Antibody variants against an NADPH-dependent FMN reductase-like domain-containing protein

Target: MKVIGIIGSPRKDGNTTYLMKRVLEVLDNNFETEMIFLKELDINPCEGCHSCVNKGNCIIEDDMQLIFEKLKKSSVILLSSPVYMGGTTSRLRIFMERTWHLRKGQLKNKIASYIVVGRRDLGVAVNEIEEYFSRIKALKLSGIIGYGFEKNDINKDHESLNNVARLSNQILNLYKTKNL

Starting antibody, numbered sequentially along each chain (H: heavy, L: light; unprefixed residues are the target's): VH: DVQLQESGPSLVKPSQTLSLTCSVTGDSITSGSWSWIRKFPGNRLEYMGYVYSWGSTYYNPSLKSRISITRDTSKNQYYLDLNSVTTEDTATYYCANRASGYWGQGTLVTVSA VL: DIVLTQSPATLSVTPGNSVSLSCRASQSVYIQVHWYQQKSHESPRLLIKAADERLSGIPSRFSGSGSGTDFTLSINSVETEDFGMYFCQQALYLPLTFGGGTKLEIK

Predicted complex (target, then binder):
């Protein structure tokens, strides 16, 4: 009964990181939660070698190896990113591509959602993440889309709090239904 | 498995700082979230705040300027500091882990001159 | 803050009979209500998470139900060890809040 939140933002105090923390704080009432800040890890791009086809695991020995085990043990996967040049951050892209060997069912039927914040035109980043969720065969939930300019005191923002509550409840309901 | 035990003074004078320690065994405080809760005379319970697995804290707004929750992961302990106490802060104080539903035994703290 | 109103404040029951305890929230908390039991001189014990999820080691005579604003804890065939205080707690909006409690006592 674990929730893993993957933070693609390079900023620990940024808007997307803040919203991820708020979602995990609510989910912590019902799940064991963990937050992974990708900037703090040694993670490298996929090399396209396809060694994982025969070996069943990626051969690149970096901090992604720990993340693979955490993903497999989780019930809920949350991805977050600001919008950089129309898409997700490069770090989140690296995360997604390095999990290609887990597409064969190891992540199937896990609950997945996203938190994406940017100034405007967030659809490409959202679509990128949703395509990833389809590739790993996750149960997708519509996430949180935020339009951010400066750091906000989000605990005063009723719309953001309602979106956190909505997503948290949808995750909990789906989890309970799935385990019936 | 998980055991929590509160420790600290049972009597604190008004305007002083109430400081409590929660010692945790059977699990790491870097996993899950760890809270302070108090029960007033008359059976009213109040979440005071908690520290998350990643180290940040949440404080009840009613206490925000007075409360501090910290941890020492090497000792597997977390702490409550409540500044500028009054007799209204007299309560039984509990530490708790939310995911497991385990609470400590509780410690009565009386604030009086 | 979300207010949880528990009723009745006191519930007297003869062992062997069944009871229901009510918890009403001031606004929807979806299914995110927990139930605690506190016996005399003991710490609170979590019985039910998320409206109806009974924790490991909790007797099957305890069950929870409800969503939105109305929640119920049911105890089938009350046993003598069940007497004490029962609290509901909403687990959705910060600050987390408790109800005022229901005292379950012998009739």
């Amino acid at each position: 009964m674990k929730v893993i939140g993957i933070i693609g933002s390079p900023r620990k105090d940024g808007n997307t990181t803040y919203l991820m923390k708020r979602v995990l704080e609510v989910l912590d009432n019902n799940f064991e939660t963990e937050m992974i800040f990708l900037k703090e890890l040694d993670i490298n791009p996929c090399e396209g070698c396809h060694s994982c086809v025969n070996k069943g695991n990626c051969i690149i020995e970096d901090d992604m190896q720990l993340i693979f085990e955490k993903l497999k043990k989780s019930s809920v996967i949350l991805l977050s990113s600001p919008v950089y040049m129309g898409g997700t951050t490069s770090r989140l892209r690296i995360f997604m591509e390095r999990t290609w060997h887990l597409r064969k069912g190891q992540l199937k039927n896990k609950i997945a959602s996203y938190i994406v914040v940017g100034r405007r035109d967030l659809g490409v980043a959202v679509n990128e993440i949703e395509e990833y969720f389809s590739r790993i065969k996750a149960l997708k939930l519509s996430g949180i889309i935020g339009y951010g300019f400066e750091k906000n005191d989000i605990n005063k923002d009723h719309e953001s709090l309602n979106n956190v509550a909505r997503l948290s409840n949808q995750i909990l309901n789906l989890y309970k239904t799935k385990n019936l | 498995d998980v055991q929590l035990q509160e420790s600290g003074p049972s009597l604190v004078k008004p305007s002083q700082t109430l400081s409590l320690t929660c010692s945790v065994t059977g699990d790491s405080i870097t996993s899950g979230s760890w809270s302070w809760i108090r029960k007033f005379p008359g059976n009213r319970l109040e979440y005071m705040g908690y520290v998350y697995s990643w180290g940040s804290t949440y404080y009840n707004p009613s206490l925000k300027s007075r409360i501090s929750i910290t941890r020492d992961t090497s000792k597997n302990q977390y702490y409550l500091d409540l500044n500028s106490v009054t007799t209204e802060d007299t309560a039984t104080y509990y530490c708790a882990n939310r995911a497991s539903g385990y609470w400590g035994q509780g410690t009565l703290v009386t604030v009086s001159a | 803050d979300i207010v949880l109103t528990q009723s009745p404040a006191t519930l007297s029951v003869t062992p062997g009979n069944s009871v229901s305890l009510s918890c009403r929230a001031s606004q929807s908390v979806y299914i995110q209500v927990h139930w605690y039991q506190q016996k005399s001189h003991e710490s609170p014990r979590l019985l039910i998470k998320a409206a109806d999820e009974r924790l490991s080691g909790i007797p099957s005579r305890f069950s929870g139900s409800g969503s939105g604003t109305d929640f119920t804890l049911s105890i089938n065939s009350v046993e003598t060890e069940d007497f004490g205080m029962y609290f509901c707690q909403q687990a959705l909006y910060l600050p987390l809040t408790f109800g005022g409690g229901t005292k379950l006592e012998i009739k």

All structures and effects on binding described here are computational predictions, not measurements.

Q: What does H:A99->P in CDR-H3 do?

A: Predicted affinity is higher. Alanine has no steady target contact, whereas proline packs against N30 and F31, although L:K49 stops packing on N30. The ring probably adds contact surface and may stiffen the loop. This variant becomes the parent sequence.

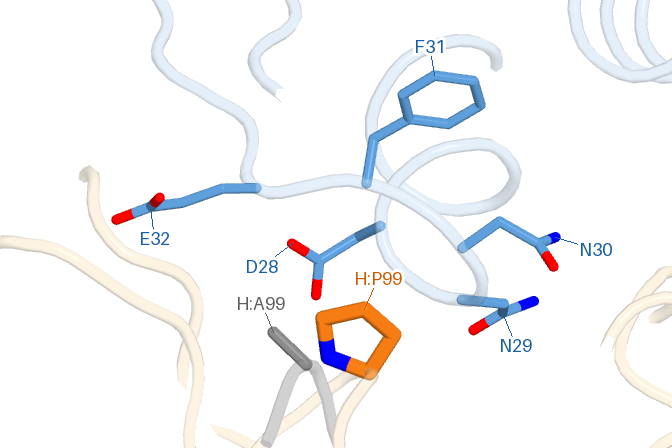
H:A99->P beside target D28 through E32, with the old side chain gray, the new one orange and target residues blue. In every panel, a dashed line is a polar contact in that particular model; the description keeps to bonds found in a majority of the models.

Q: How does H:S33->N in CDR-H1 fare with L:E53->Y in CDR-L2?

A: The calculation disfavors the pair. Asparagine keeps serine's hydrogen bond to D28 and adds packing there, while tyrosine, like glutamate, only grazes K176. H:D27 now lies near E32, a possible source of charge repulsion, but neither mutation can be singled out. The parent sequence stays.

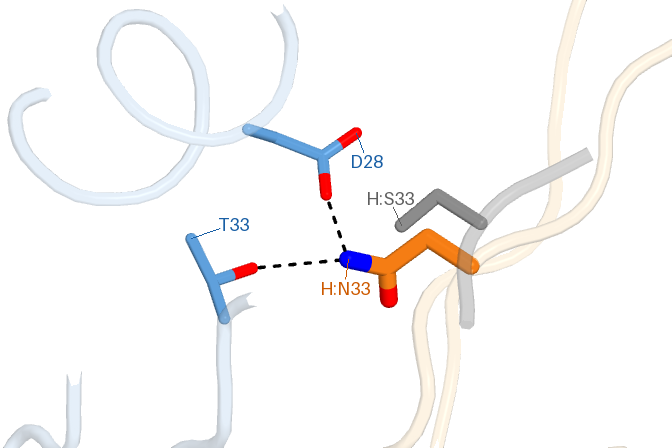
H:S33->N with target D28 and T33.

Q: What about H:S33->T together with H:P99->D?

A: Predicted affinity is far lower, and the pair is dropped. The complex cannot be modelled confidently, so the fate of serine's bond to D28 and proline's packing on N30 and F31 is unknown. Aspartate near acidic D28 and E32 could be unwelcome, but so could threonine's extra methyl group.

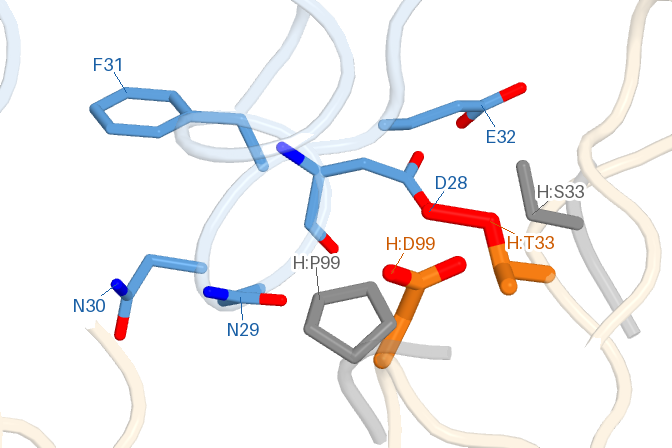
H:P99->D and H:S33->T with target D28 through E32.

Q: What happens with L:A91->V and L:Y93->R, both in CDR-L3?

A: This variant is disfavored by the calculation and set aside. Valine retains alanine's backbone hydrogen bond and packing with N29. Arginine merely brushes N162 and A165, where tyrosine rests against A165. Losing that aromatic contact may be the cost, though valine could contribute too.

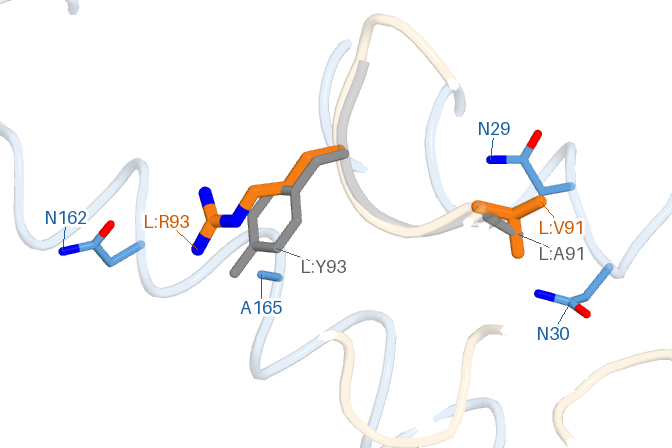
L:A91->V and L:Y93->R with target N29, N30, N162 and A165.

Q: How does L:Q32->V in CDR-L1 compare with the parent sequence?

A: Its predicted affinity is lower. Glutamine hydrogen-bonds to N30 and packs on L172; the shorter, nonpolar valine hardly reaches N30, N169 or L172. Contacts also disappear between H:S53 and T33, H:P99 and F31, and L:L96 and N29, suggesting that glutamine helps seat the whole antibody. It is retained.

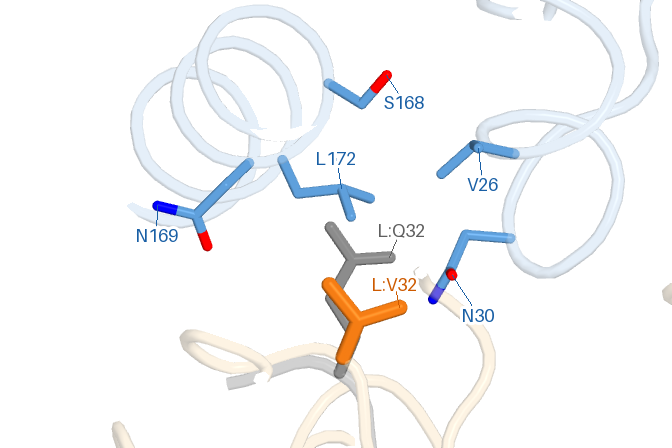
L:Q32->V with target N30, N169 and L172.

Q: What follows from H:T57->I in CDR-H2 plus L:L92->Q in CDR-L3?

A: The calculation favors this pair, and both mutations enter the parent sequence. Neither residue at H:57 touches the target steadily. At L:92, leucine's packing on A165 gives way to a glutamine hydrogen bond with N169. L:Q32 also bonds to N169 and H:W54 gains packing on E25, while L:Q32 leaves L172 and L:Y93 leaves A165. Amides pairing around N169 plausibly explain the gain, but neither mutation is tested alone.

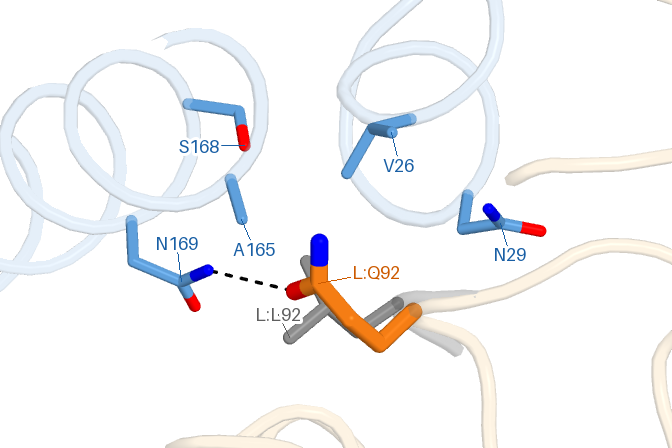
L:L92->Q with target A165, S168 and N169.

Q: What is the effect of H:S33->A with H:Y52->K in CDR-H2?

A: Predicted affinity is much lower, so the parent sequence stands. Alanine lacks the hydroxyl that bonds to D28. Lysine forms a salt bridge with D28 and packs against it, but gives up tyrosine's contact with E25. The H:S53 bond to T33, H:W54 packing on E25 and L:Q32 bond to N169 also vanish. The new charge pair apparently cannot offset these losses.

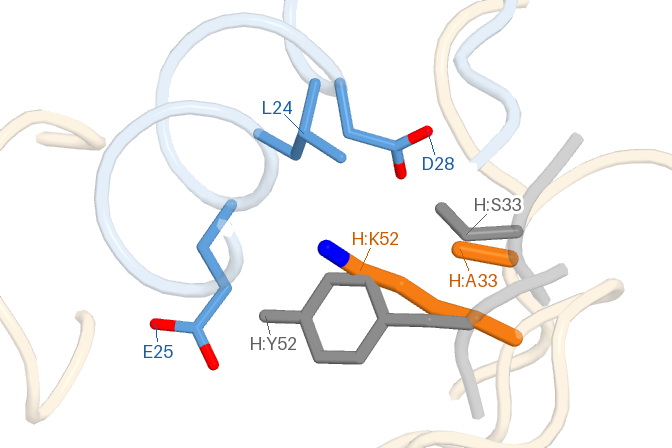
H:Y52->K and H:S33->A with target L24, E25 and D28.

Q: How do L:I31->G and L:Q32->Y perform together in CDR-L1?

A: They are strongly disfavored by the calculation and discarded. Glycine loses isoleucine's packing on L172. Tyrosine packs on N30, S168 and L172 and bonds to the S168 backbone, but forfeits glutamine's hydrogen bonds to N30 and N169. L:Q92 also loses N169, and H:P99 loses F31. A broken polar network and a looser loop may both matter.

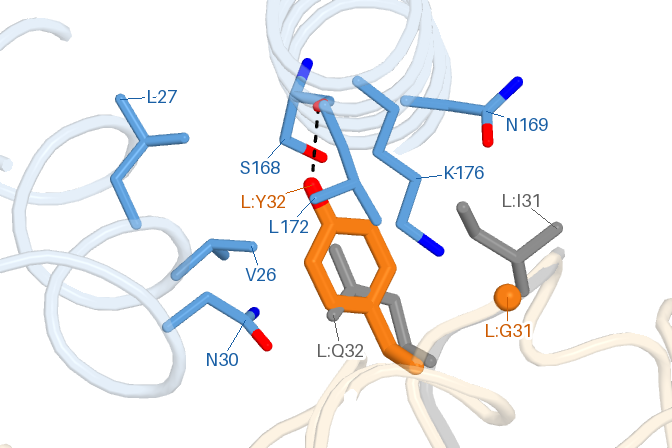
L:Q32->Y and L:I31->G with target N30, S168, N169 and L172.

Q: What does H:Y52->L do on its own?

A: Predicted affinity is lower, and tyrosine stays. Leucine still packs on D28 but misses E25, and H:W54 trades its contact with E25 for one with E34. As lysine also misses E25, the broad aromatic ring seems better able to span E25 and D28 along this helix.

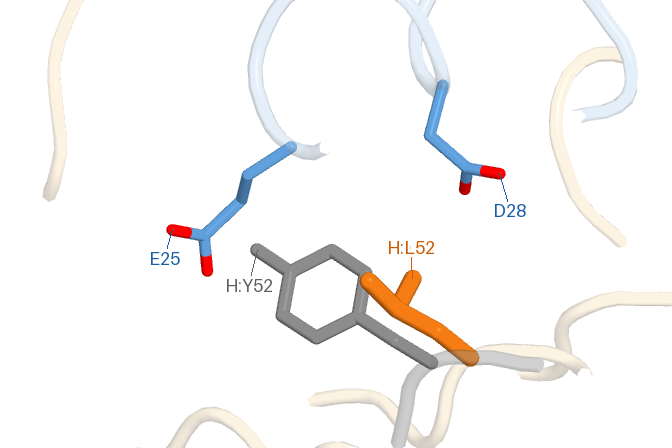
H:Y52->L with target E25 and D28.

Q: What results from H:S56->D in CDR-H2 and H:R98->K in CDR-H3?

A: Predicted affinity is higher, making this the new parent sequence. Serine only skims K21, whereas aspartate packs against it and forms a salt bridge. Lysine preserves arginine's salt bridge to D28 and hydrogen bond to N29, while H:P99 loses contact with F31. The added charge pair is the likeliest explanation, though the two mutations are not separated.

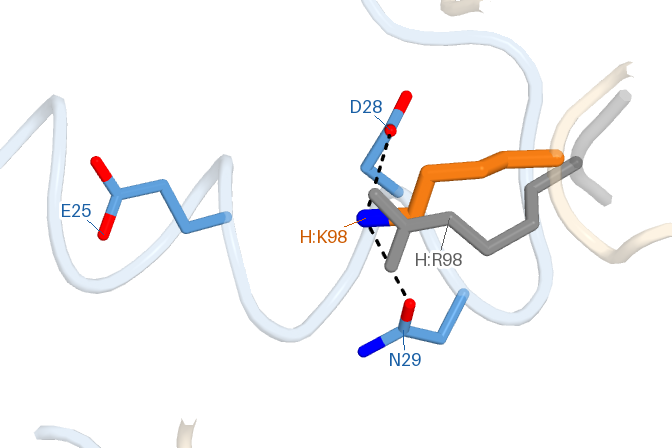
H:R98->K with target E25, D28 and N29.

Q: Where does H:S53->T in CDR-H2 leave the design?

A: Predicted affinity is essentially unchanged. Both side chains carry a hydroxyl, and both residues hydrogen-bond to the T33 backbone, so the added methyl seems tolerated without contributing. The parent sequence keeps serine.

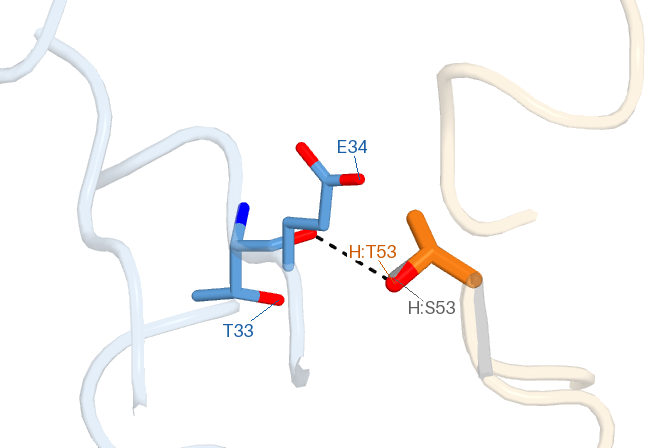
H:S53->T with target T33 and E34.

Q: What comes of H:S31->N in CDR-H1 with L:A50->W in CDR-L2?

A: The calculation disfavors the combination, which is not kept. Asparagine just grazes E32, where serine has no steady contact. Tryptophan keeps alanine's L172 packing and backbone bond to K176, adds packing on M1, N30, Y175 and K176, and hydrogen-bonds to N30. H:K98 gains a bond to the D28 backbone and H:P99 regains F31. However, H:W54 loses K21, L:Y30 loses A165, and L:H34 loses its bond to the N29 backbone. The bulky ring may shift the antibody, though its effect is not isolated.

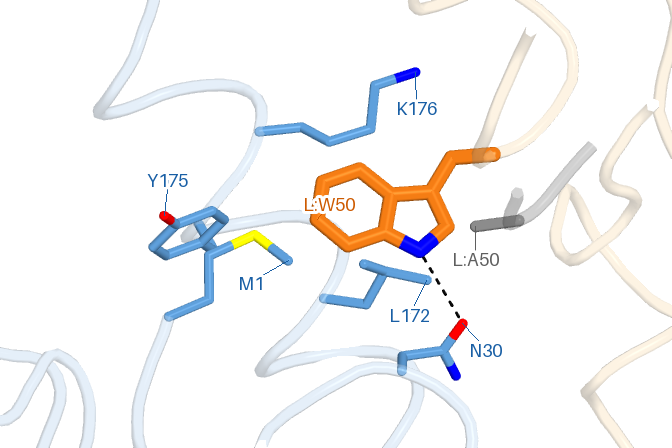
L:A50->W with target M1, N30, L172, Y175 and K176.

Q: What is the result of L:E53->M?

A: The calculation shows no clear preference, so glutamate remains. Methionine packs against M1 and K176, which glutamate only brushes. The contacts do not explain why this brings no gain.

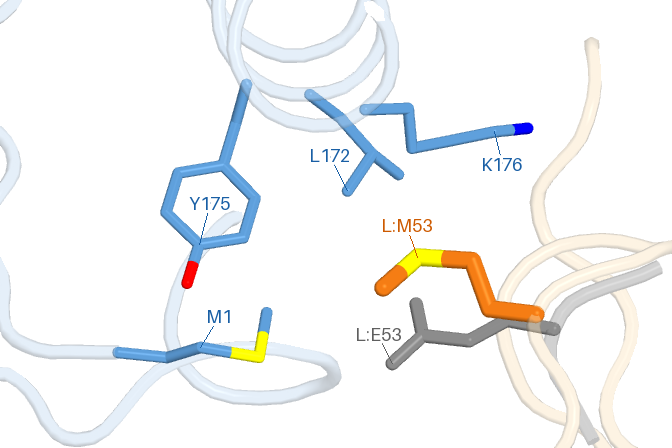
L:E53->M with target M1 and K176.

Q: How does H:D56->N fare alongside H:P99->V?

A: Predicted affinity is far lower, and the parent sequence is retained. Neutral asparagine loses the salt bridge and scarcely touches K21, and H:W54 loses its K21 packing too. Valine contacts N29, N30 and F31, where proline now packs only on N29. The lost charge pair, the loss of proline's rigidity, or both could be responsible.

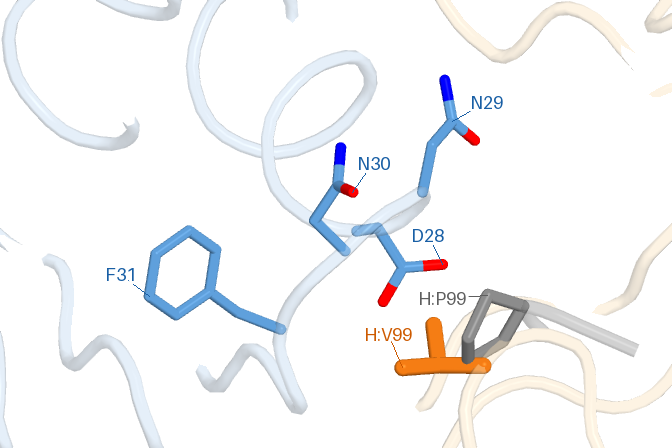
H:P99->V with target D28, N29, N30 and F31.

The best design carries H:S56->D, H:T57->I, H:R98->K, H:A99->P and L:L92->Q. Its interface is confidently modelled, and its predicted affinity is far higher than the starting antibody's.

Final sequence: VH: DVQLQESGPSLVKPSQTLSLTCSVTGDSITSGSWSWIRKFPGNRLEYMGYVYSWGDIYYNPSLKSRISITRDTSKNQYYLDLNSVTTEDTATYYCANKPSGYWGQGTLVTVSA VL: DIVLTQSPATLSVTPGNSVSLSCRASQSVYIQVHWYQQKSHESPRLLIKAADERLSGIPSRFSGSGSGTDFTLSINSVETEDFGMYFCQQAQYLPLTFGGGTKLEIK

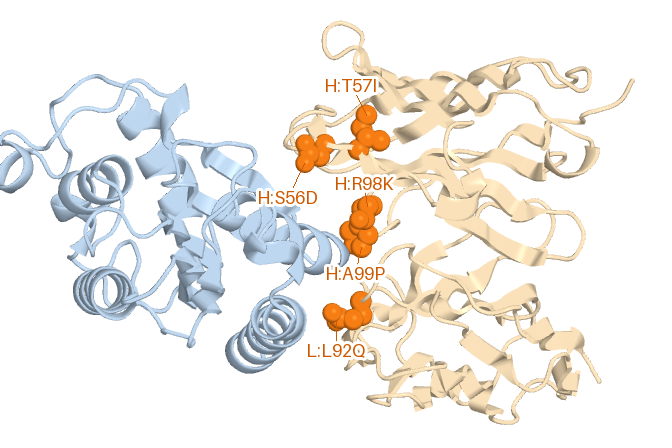
The whole final complex, with the target pale blue, the binder pale orange and side chains that differ from the start as orange spheres.

Along the target's K21 to N30 helix, the predictions favor matched charges flanking aromatic packing: an acid at H:56 facing K21, a base at H:98 facing D28 and N29, and tyrosine at H:52 across E25 and D28. H:W54 covers K21, L24, E25 and M35. Proline is preferred at H:99, and small hydroxyl side chains serve at H:33 for D28 and at H:53 for the T33 backbone, with threonine shown to be tolerated only at H:53.

Toward the other helix, the predictions favor glutamines at L:32 and L:92, bonding to N169 and, from L:32, to N30. L:I31 and L:A50 supply nonpolar contact with L172, and L:D52 pairs with K176. They argue against shorter aliphatic residues at H:52 or L:32, against combinations that remove the polar bonds to K21, D28 or N169, and against adding bulk simply to touch more of the target.